Reshaping a minibinder for ribosomal protein L25

A tyrosine lies among the strands of this binding site, offering an aromatic ring between a serine-bearing stretch and a pair of histidines. It belongs to the target, 50S ribosomal protein L25 from Mycoplasmatota. Every structure and binding effect described here was computed, not measured.

The target sequence: MKLELRTEKLNKVRKMNKIPGVMYGKSIDSVSIQVDDKEFREALKTYGKTMTFKAKLDGKTHNVFISGVETTILKPKDIIHFDLHRIDAKETVSLMIPIVINGKDVFNGTDAYVQVELSEILAEFKPGHGISKIEVDVSKMELGDSILVKDLVVDSHISLKEDLEQVVVSIREVHIVEEPVEEEESGIEFADEDAEEDTDVE

The starting minibinder, 82 residues long: GIEARRLIREIKAIMKEQEKLLRELSKNPGLEAIIFRKRFGKIWLRTEELEDAVEDGDANIEEIKAVLELAKELLKELKAAQ

Here is the predicted structure of the unmutated complex.
């Protein structure tokens, strides 16, 4: 992704079919940047907010991730600003990684259902080791089974920052409790939901 | 106005200190650092929008004061998180 230093007003940049933004990080002062609208949308589609990638500014290559995207309330597909977090090669990245549950459809029409307790997880890793998602296949699980954080399979370079005994997903009985296994409510009073709500309402 | 430009400069000075503290906080990453970064980015955007409005003669001094208070609050919280 090719970045440009930005000296123009925000609306003038947008009239040139570019998105204004900021790049910041540990080893640089914050800098006002801009990028071609199409190029940014392709990067956002490819990398989301969970993967690192290369961005070029003034002939220098930076390891970055998209840490923020701002849209308008009236036109939520209209991107008005973005934030890039620049990462040094020695820097540990901390991001919320979505957990995707596959194979839930095998329980349709049965006495069992899939209860998801954790839909995303805090992960730490160095640049180049990021992942877009953690996939969990429940298709072969049975009533009363559960998957804990410690059961998640991730690259050894990725550190999951959650209680290892935290339930991610469980298979529970519909309508009645006939099994001795009760799912412990281990909900984290963590404010993940408010962080996402705050960024998209402008 | 002269007052609006002064307030914008004050916000930018606060944001420079916020950035320094965010760099220190990033040495021990975690969810708190993620939340602070999002707040910092929102203040940055609002400040640039208000700066453009000042240049256009459309400045709302009360909006600038509101962003200044958000900047001061984040700085206080960042200092406490060190």
């Amino acid at each position: 992704m090719k970045l440009e230093l930005r000296t123009e007003k925000l609306n003038k940049v947008r009239k040139m079919n570019k998105i204004p933004g900021v790049m910041y990080g540990k080893s640089i002062d914050s800098v006002s940047i801009q990028v071609d609208d199409k190029e940014f949308r392709e990067a956002l589609k490819t990398y989301g907010k969970t993967m690192t990638f290369k961005a070029k500014l003034d002939g220098k290559t930076h390891n970055v991730f998209i840490s923020g995207v701002e849209t308008t309330i009236l036109k939520p597909k209209d991107i008005i600003h973005f934030d890039l977090h620049r990462i040094d090669a020695k820097e540990t990245v901390s991001l919320m990684i979505p957990i995707v549950i596959n194979g839930k459809d095998v329980f349709n029409g049965t006495d069992a259902y899939v209860q998801v307790e954790l839909s995303e997880i805090l992960a730490e890793f160095k640049p180049g080791h990021g992942i877009s998602k953690i996939e969990v296949d429940v298709s072969k699980m049975e009533l009363g089974d559960s998957i804990l954080v410690k059961d998640l399979v991730v690259d050894s370079h990725i550190s999951l920052k959650e209680d290892l005994e935290q339930v991610v997903v469980s298979i529970r009985e519909v309508h009645i409790v006939e099994e001795p296994v009760e799912e412990e409510e281990s909900g984290i009073e963590f404010a993940d939901e408010d962080a996402e709500e705050d960024t998209d309402v402008e | 106005g002269i007052e609006a430009r002064r307030l914008i400069r004050e916000i930018k000075a606060i944001m420079k200190e916020q950035e320094k503290l965010l760099r220190e906080l990033s040495k021990n990453p975690g969810l708190e650092a993620i939340i602070f970064r999002k707040r910092f980015g929102k203040i940055w955007l609002r400040t640039e929008e208000l700066e453009d409005a000042v240049e256009d003669g459309d400045a709302n001094i009360e909006e600038i004061k509101a962003v200044l208070e958000l900047a001061k609050e984040l700085l206080k919280e960042l200092k406490a998180a060190q």

Each round altered the parent sequence, meaning the best design up to that point. Substituted positions always belong to the binder.

Round 1 changed L to Y at position 45, in the second helix, where leucine rested against target E70 and H81. Here the substitution raised predicted binding, and it was kept. Tyrosine retained those neighbors, reached target L10 and I80, and hydrogen bonded to R14, suggesting that the spot suited a larger ring with a polar tip.

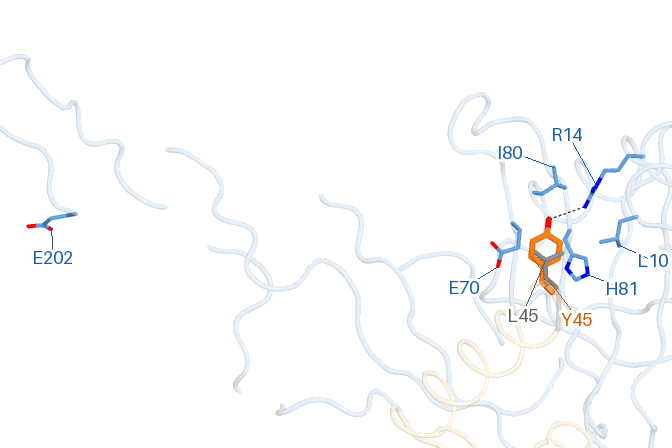
L to Y at position 45, with the old side chain gray, the new one orange and target residues, including L10, R14, E70, I80 and H81, blue. Here and below, any dashes link polar atoms that lie close in one sampled model; the text goes by what most predictions agree on, which may be fewer bonds.

Round 2 paired E to W at position 48 with D to E at position 56, further along that helix. E48 had formed a salt bridge with target R6 and hydrogen bonds with S32 and H81, while D56 had paired with target K9. The computed effect was strongly unfavorable, and the pair was dropped. Neither new side chain could be placed reliably, leaving the cause open.

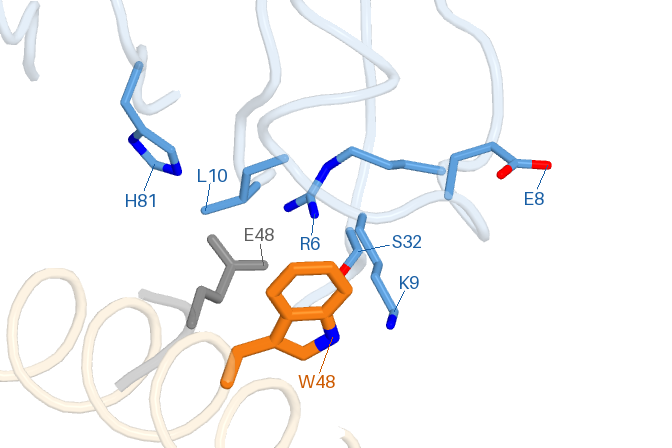
E to W at position 48, with target R6, L10, S32 and H81.

Round 3 changed E to D at position 19, in the first helix, where glutamate touched target S30 and hydrogen bonded to its side chain and backbone. With this substitution, binding was predicted to be far better, and D19 joined the parent sequence. Aspartate kept those bonds, despite lying near the like charge of target D29. Binder F40 gained contact with target S30, and binder W44 with target V31 and S32, so the shorter side chain may have let the neighboring helix settle closer.

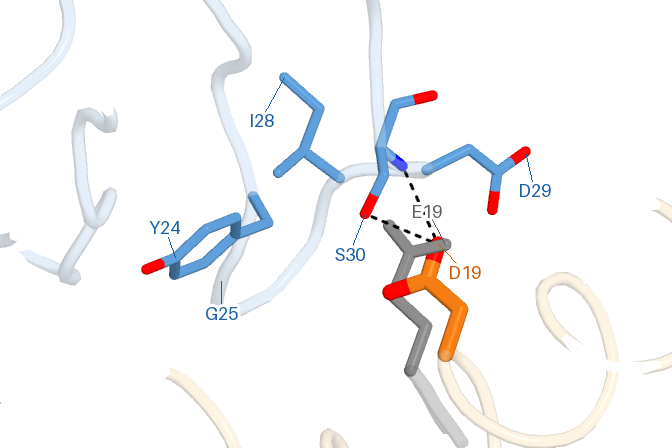
E to D at position 19, with target I28, D29 and S30.

Round 4 combined R to L at position 37 and W to Y at position 44, both in the second helix. R37 had lain against target Y24 and H85, and W44 against target V22, S30 and V31, with a hydrogen bond to S32. Modelled binding held, and the parent sequence stayed. Leucine kept the arginine's neighbors, while tyrosine lost target V31 but still bonded to S32, so the pair apparently did much the same job.

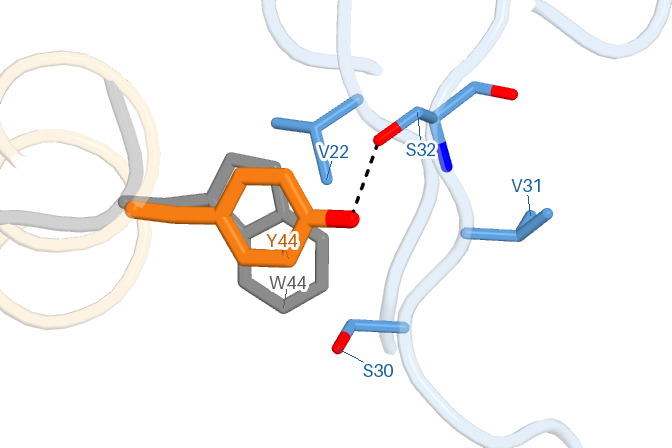
W to Y at position 44, with target V22, S30, V31 and S32.

Round 5 tried R to M at position 23 and E to L at position 49. From the first helix, R23 had made a salt bridge with target D29 and a hydrogen bond to the I28 backbone; from the second, E49 had touched target L10. The computed verdict was detrimental. Leucine still met target L10, but methionine merely leaned on I28. Losing the arginine's polar links was a plausible cause, though neither substitution was tested alone.

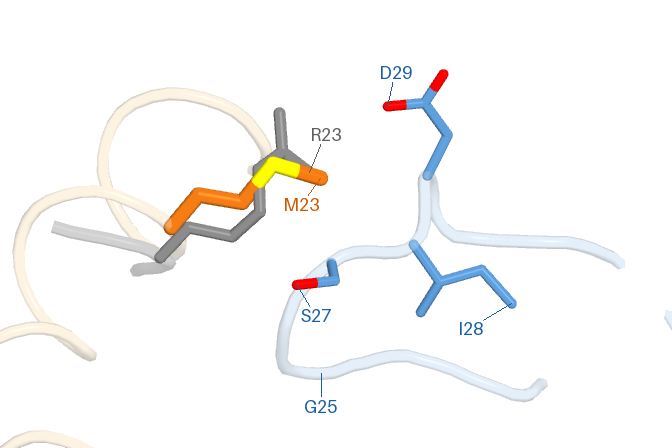
R to M at position 23, with target G25, I28 and D29.

Round 6 changed E to Q at position 55, where the late part of the second helix lay against target K9. Here predicted binding stayed steady. Glutamine kept the contact, suggesting that the charge was dispensable, but it was not carried forward.

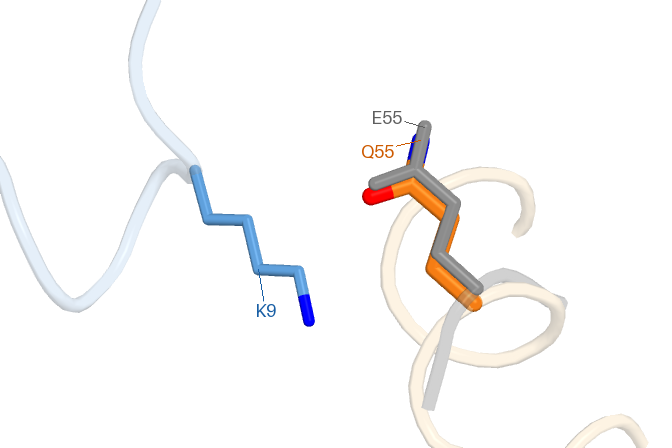
E to Q at position 55, with target K9.

Round 7 shortened the same neighbor of target K9, with E to D at position 55. The modelled effect was neutral. Aspartate scarcely reached the lysine, so this contact probably contributed little.

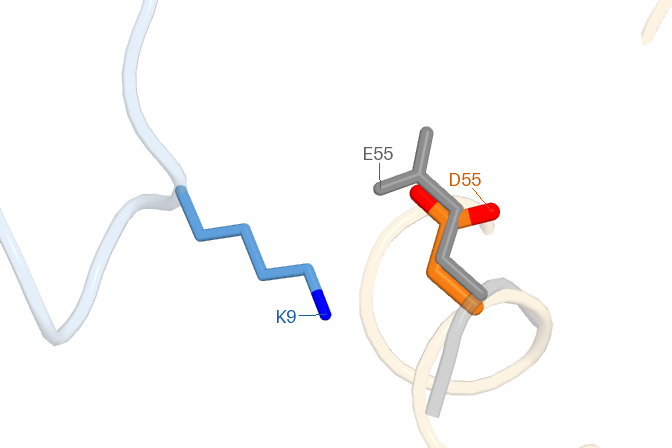
E to D at position 55, beside target K9.

Round 8 made E to W at position 48 alone, replacing the glutamate that engaged target R6, L10, S32 and H81. With that change, binding was expected to be far poorer. Tryptophan only grazed target R6, L10 and S32, and the salt bridge and hydrogen bonds were gone. A bulky neutral ring apparently could not replace a carboxylate among these polar partners, which could also account for round 2.

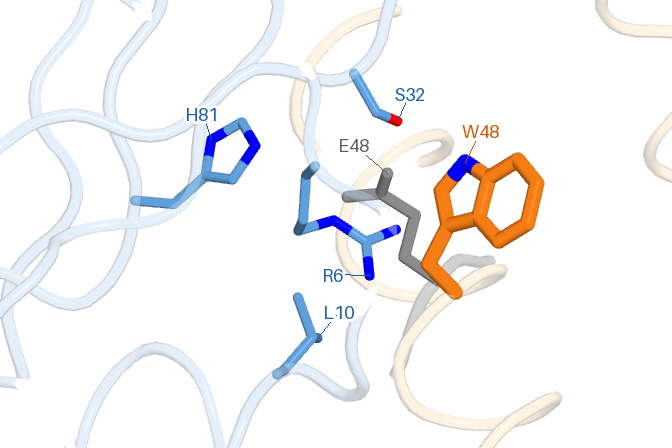
E to W at position 48, among target R6, L10, S32 and H81.

Round 9 combined G to V at position 41 with W to M at position 44. The glycine had hardly met target Y24 and D83, while the tryptophan spanned V22 and S30 through S32. Predicted binding worsened. Valine made contact with target V22, Y24 and D83, but methionine kept only V22, and binder F40 lost its hold on target Y24 and S30. Either the missing ring or crowding by valine could have been responsible.

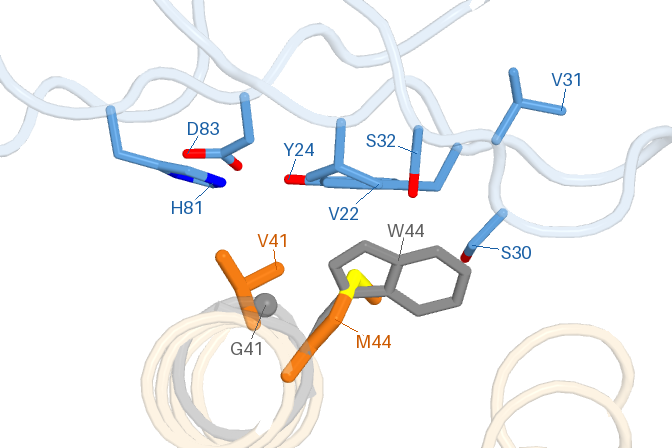
G to V at position 41 and W to M at position 44, with target V22, Y24, S30 and D83.

Round 10 tried D to P at position 19 and Y to F at position 45. D19 had hydrogen bonded to target S30, and Y45 to target R14. The modelled verdict was severely detrimental. Both links vanished and the binder shifted on the target, leaving phenylalanine against target L10, P20 and H81. Proline can distort a helix and phenylalanine lacks tyrosine's hydroxyl, so both may have contributed.

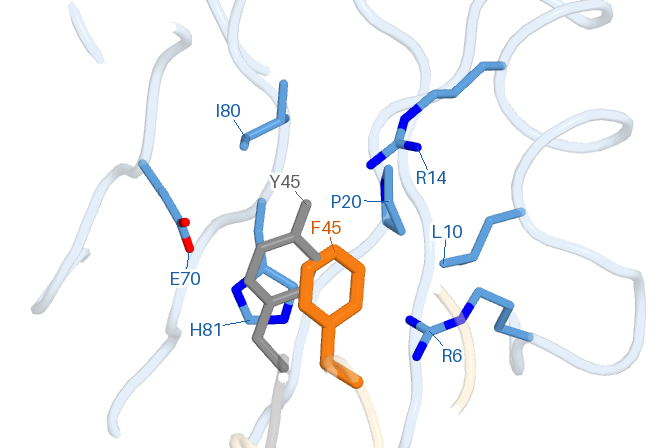
Y to F at position 45, with target L10, R14, P20 and H81.

Round 11 paired R to W at position 37 with K to Q at position 38. R37 had rested on target Y24 and H85, and K38 had only brushed target S67. Here the pair raised predicted binding, and both entered the parent sequence. Tryptophan covered target Y24, G25 and H85, while glutamine hydrogen bonded to the side chain and backbone of target S67. The broader ring, the new bonds or both could explain the gain.

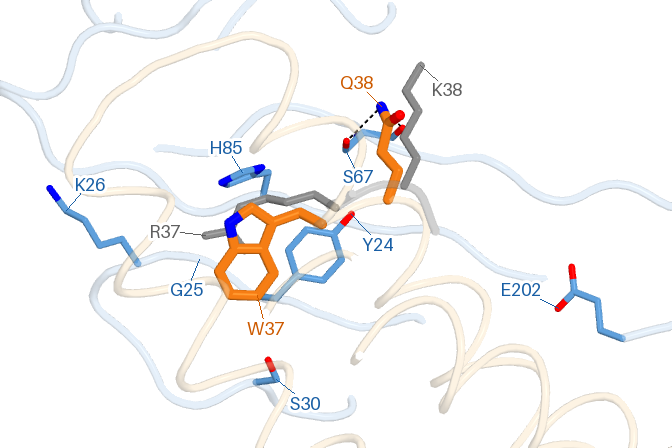
R to W at position 37 and K to Q at position 38, with target Y24, G25, S67 and H85.

Round 12 changed D to N at position 19, where aspartate bonded to target S30 close to D29. The computed effect was neutral, and aspartate stayed. Asparagine kept the bond without the like charge. Taken with round 3, this suggested that length mattered more than charge here.

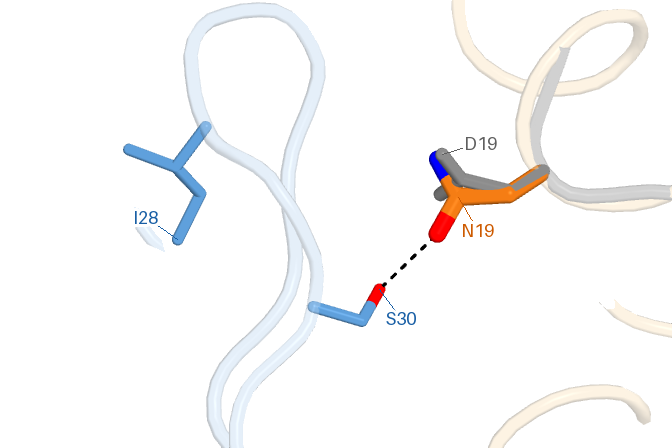
D to N at position 19, with target I28 and S30.

Round 13 changed Q to V at position 38, replacing the hydrogen bond partner of target S67. With valine, binding was expected to be comparable. It simply nestled against the serine, implying that those bonds were not essential.

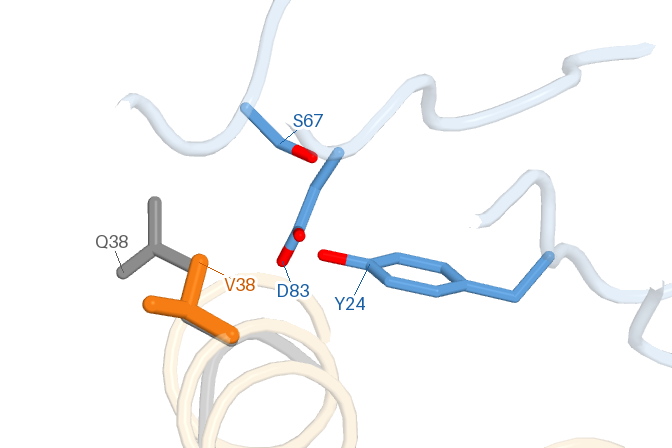
Q to V at position 38, with target Y24, S67 and D83.

Round 14 replaced the same partner of target S67 with Q to E at position 38. Modelled binding held, and glutamine remained. Glutamate made only glancing contact with target Y24, S67 and D83. Such tolerance pointed to binder W37 as the likelier source of the round 11 gain, although that substitution was never made alone.

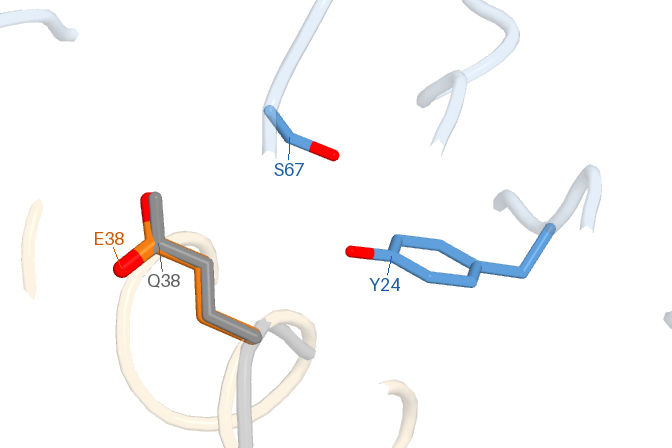
Q to E at position 38, with target Y24 and S67.

Round 15 changed L to I at position 31, early in the second helix, where leucine touched target M96 and L122. The computed verdict was inconsequential. Isoleucine traded target M96 for L95, seemingly exchanging one hydrophobic contact for a similar one.

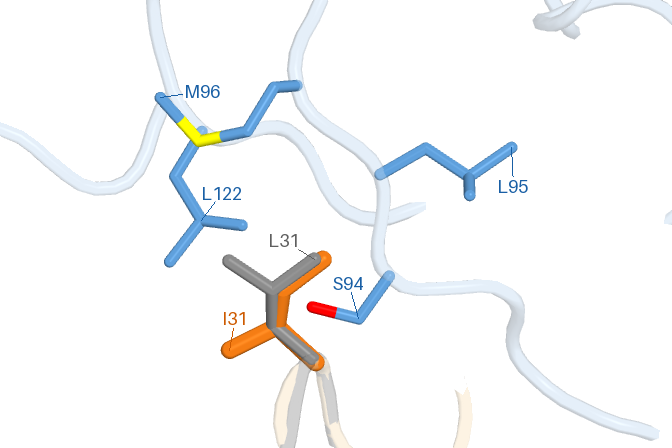
L to I at position 31, with target L95, M96 and L122.

Round 16 combined E to R at position 49 with D to N at position 52. E49 by then only skimmed target L10, while D52 lay against target K9 and hydrogen bonded to the L10 backbone. Here predicted binding stayed level. Arginine remained peripheral and asparagine preserved the aspartate's contacts, which apparently needed no negative charge.

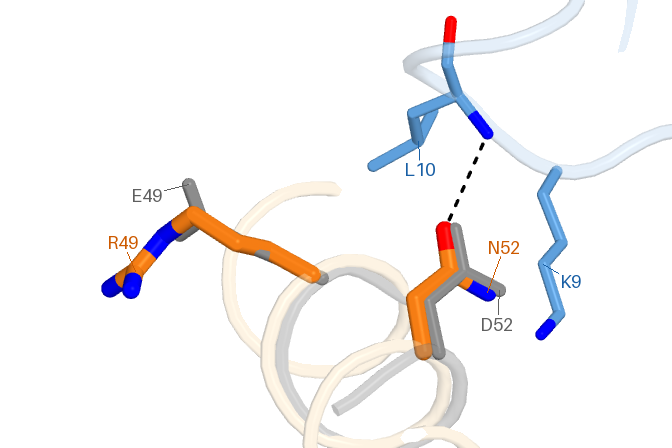
E to R at position 49 and D to N at position 52, with target K9 and L10.

Round 17 changed L to Y at position 70, a third-helix site without lasting target contact. The predicted effect was neutral. Tyrosine found no stable partner either, presumably because it lay outside the interface.

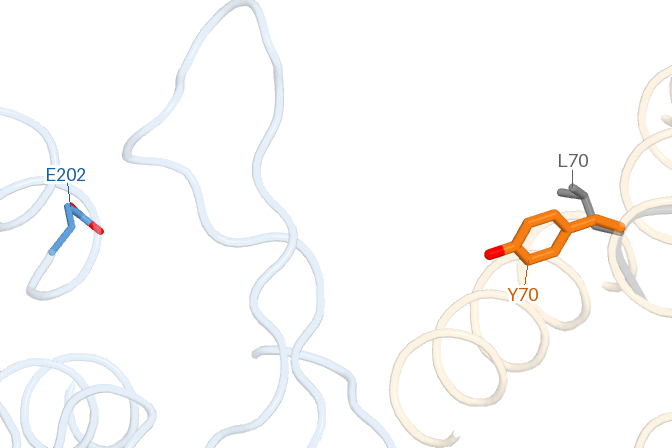
L to Y at position 70, with target E202.

Round 18 changed L to H at position 31, again replacing the leucine against target M96 and L122. With histidine, binding was expected to be comparable, and leucine stayed. Histidine kept both neighbors and added hydrogen bonding to target S94. The contacts did not explain why this brought no gain.

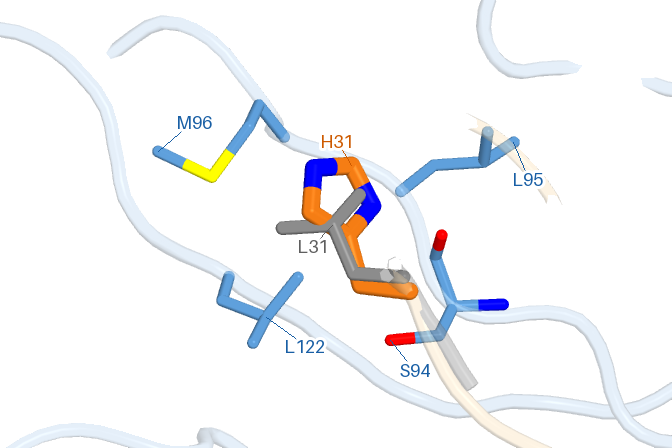
L to H at position 31, with target S94, M96 and L122.

The best design was the one from round 11, with far better predicted binding than the start and a confidently modelled interface. It carried E to D at position 19, R to W at position 37, K to Q at position 38 and L to Y at position 45.

Its sequence: GIEARRLIREIKAIMKEQDKLLRELSKNPGLEAIIFWQRFGKIWYRTEELEDAVEDGDANIEEIKAVLELAKELLKELKAAQ

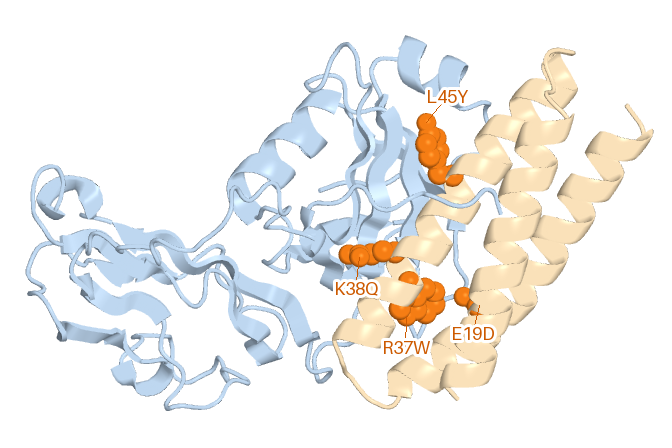
The whole final complex, with the target pale blue, the binder pale orange and side chains that differ from the start as orange spheres.

Against this target, the predictions favored an aromatic face on the binder's second helix: W37 over target Y24 and H85, a ring able to hydrogen bond at position 44 beside target V22 and S32, and Y45 reaching target R14. Around that face they favored polar anchors, namely E48 for target R6 and S32, a short D or N at position 19 for target S30, and probably R23 for target D29. Binder positions 31, 38, 52, 55 and 70 tolerated the alternatives tried, and position 49 accepted arginine alongside N52.

The clearest thing to avoid was tryptophan in place of binder E48. On the less direct evidence of paired substitutions, the predictions also disfavored proline at 19 with phenylalanine at 45, methionine at 23 with leucine at 49, and valine at 41 with methionine at 44.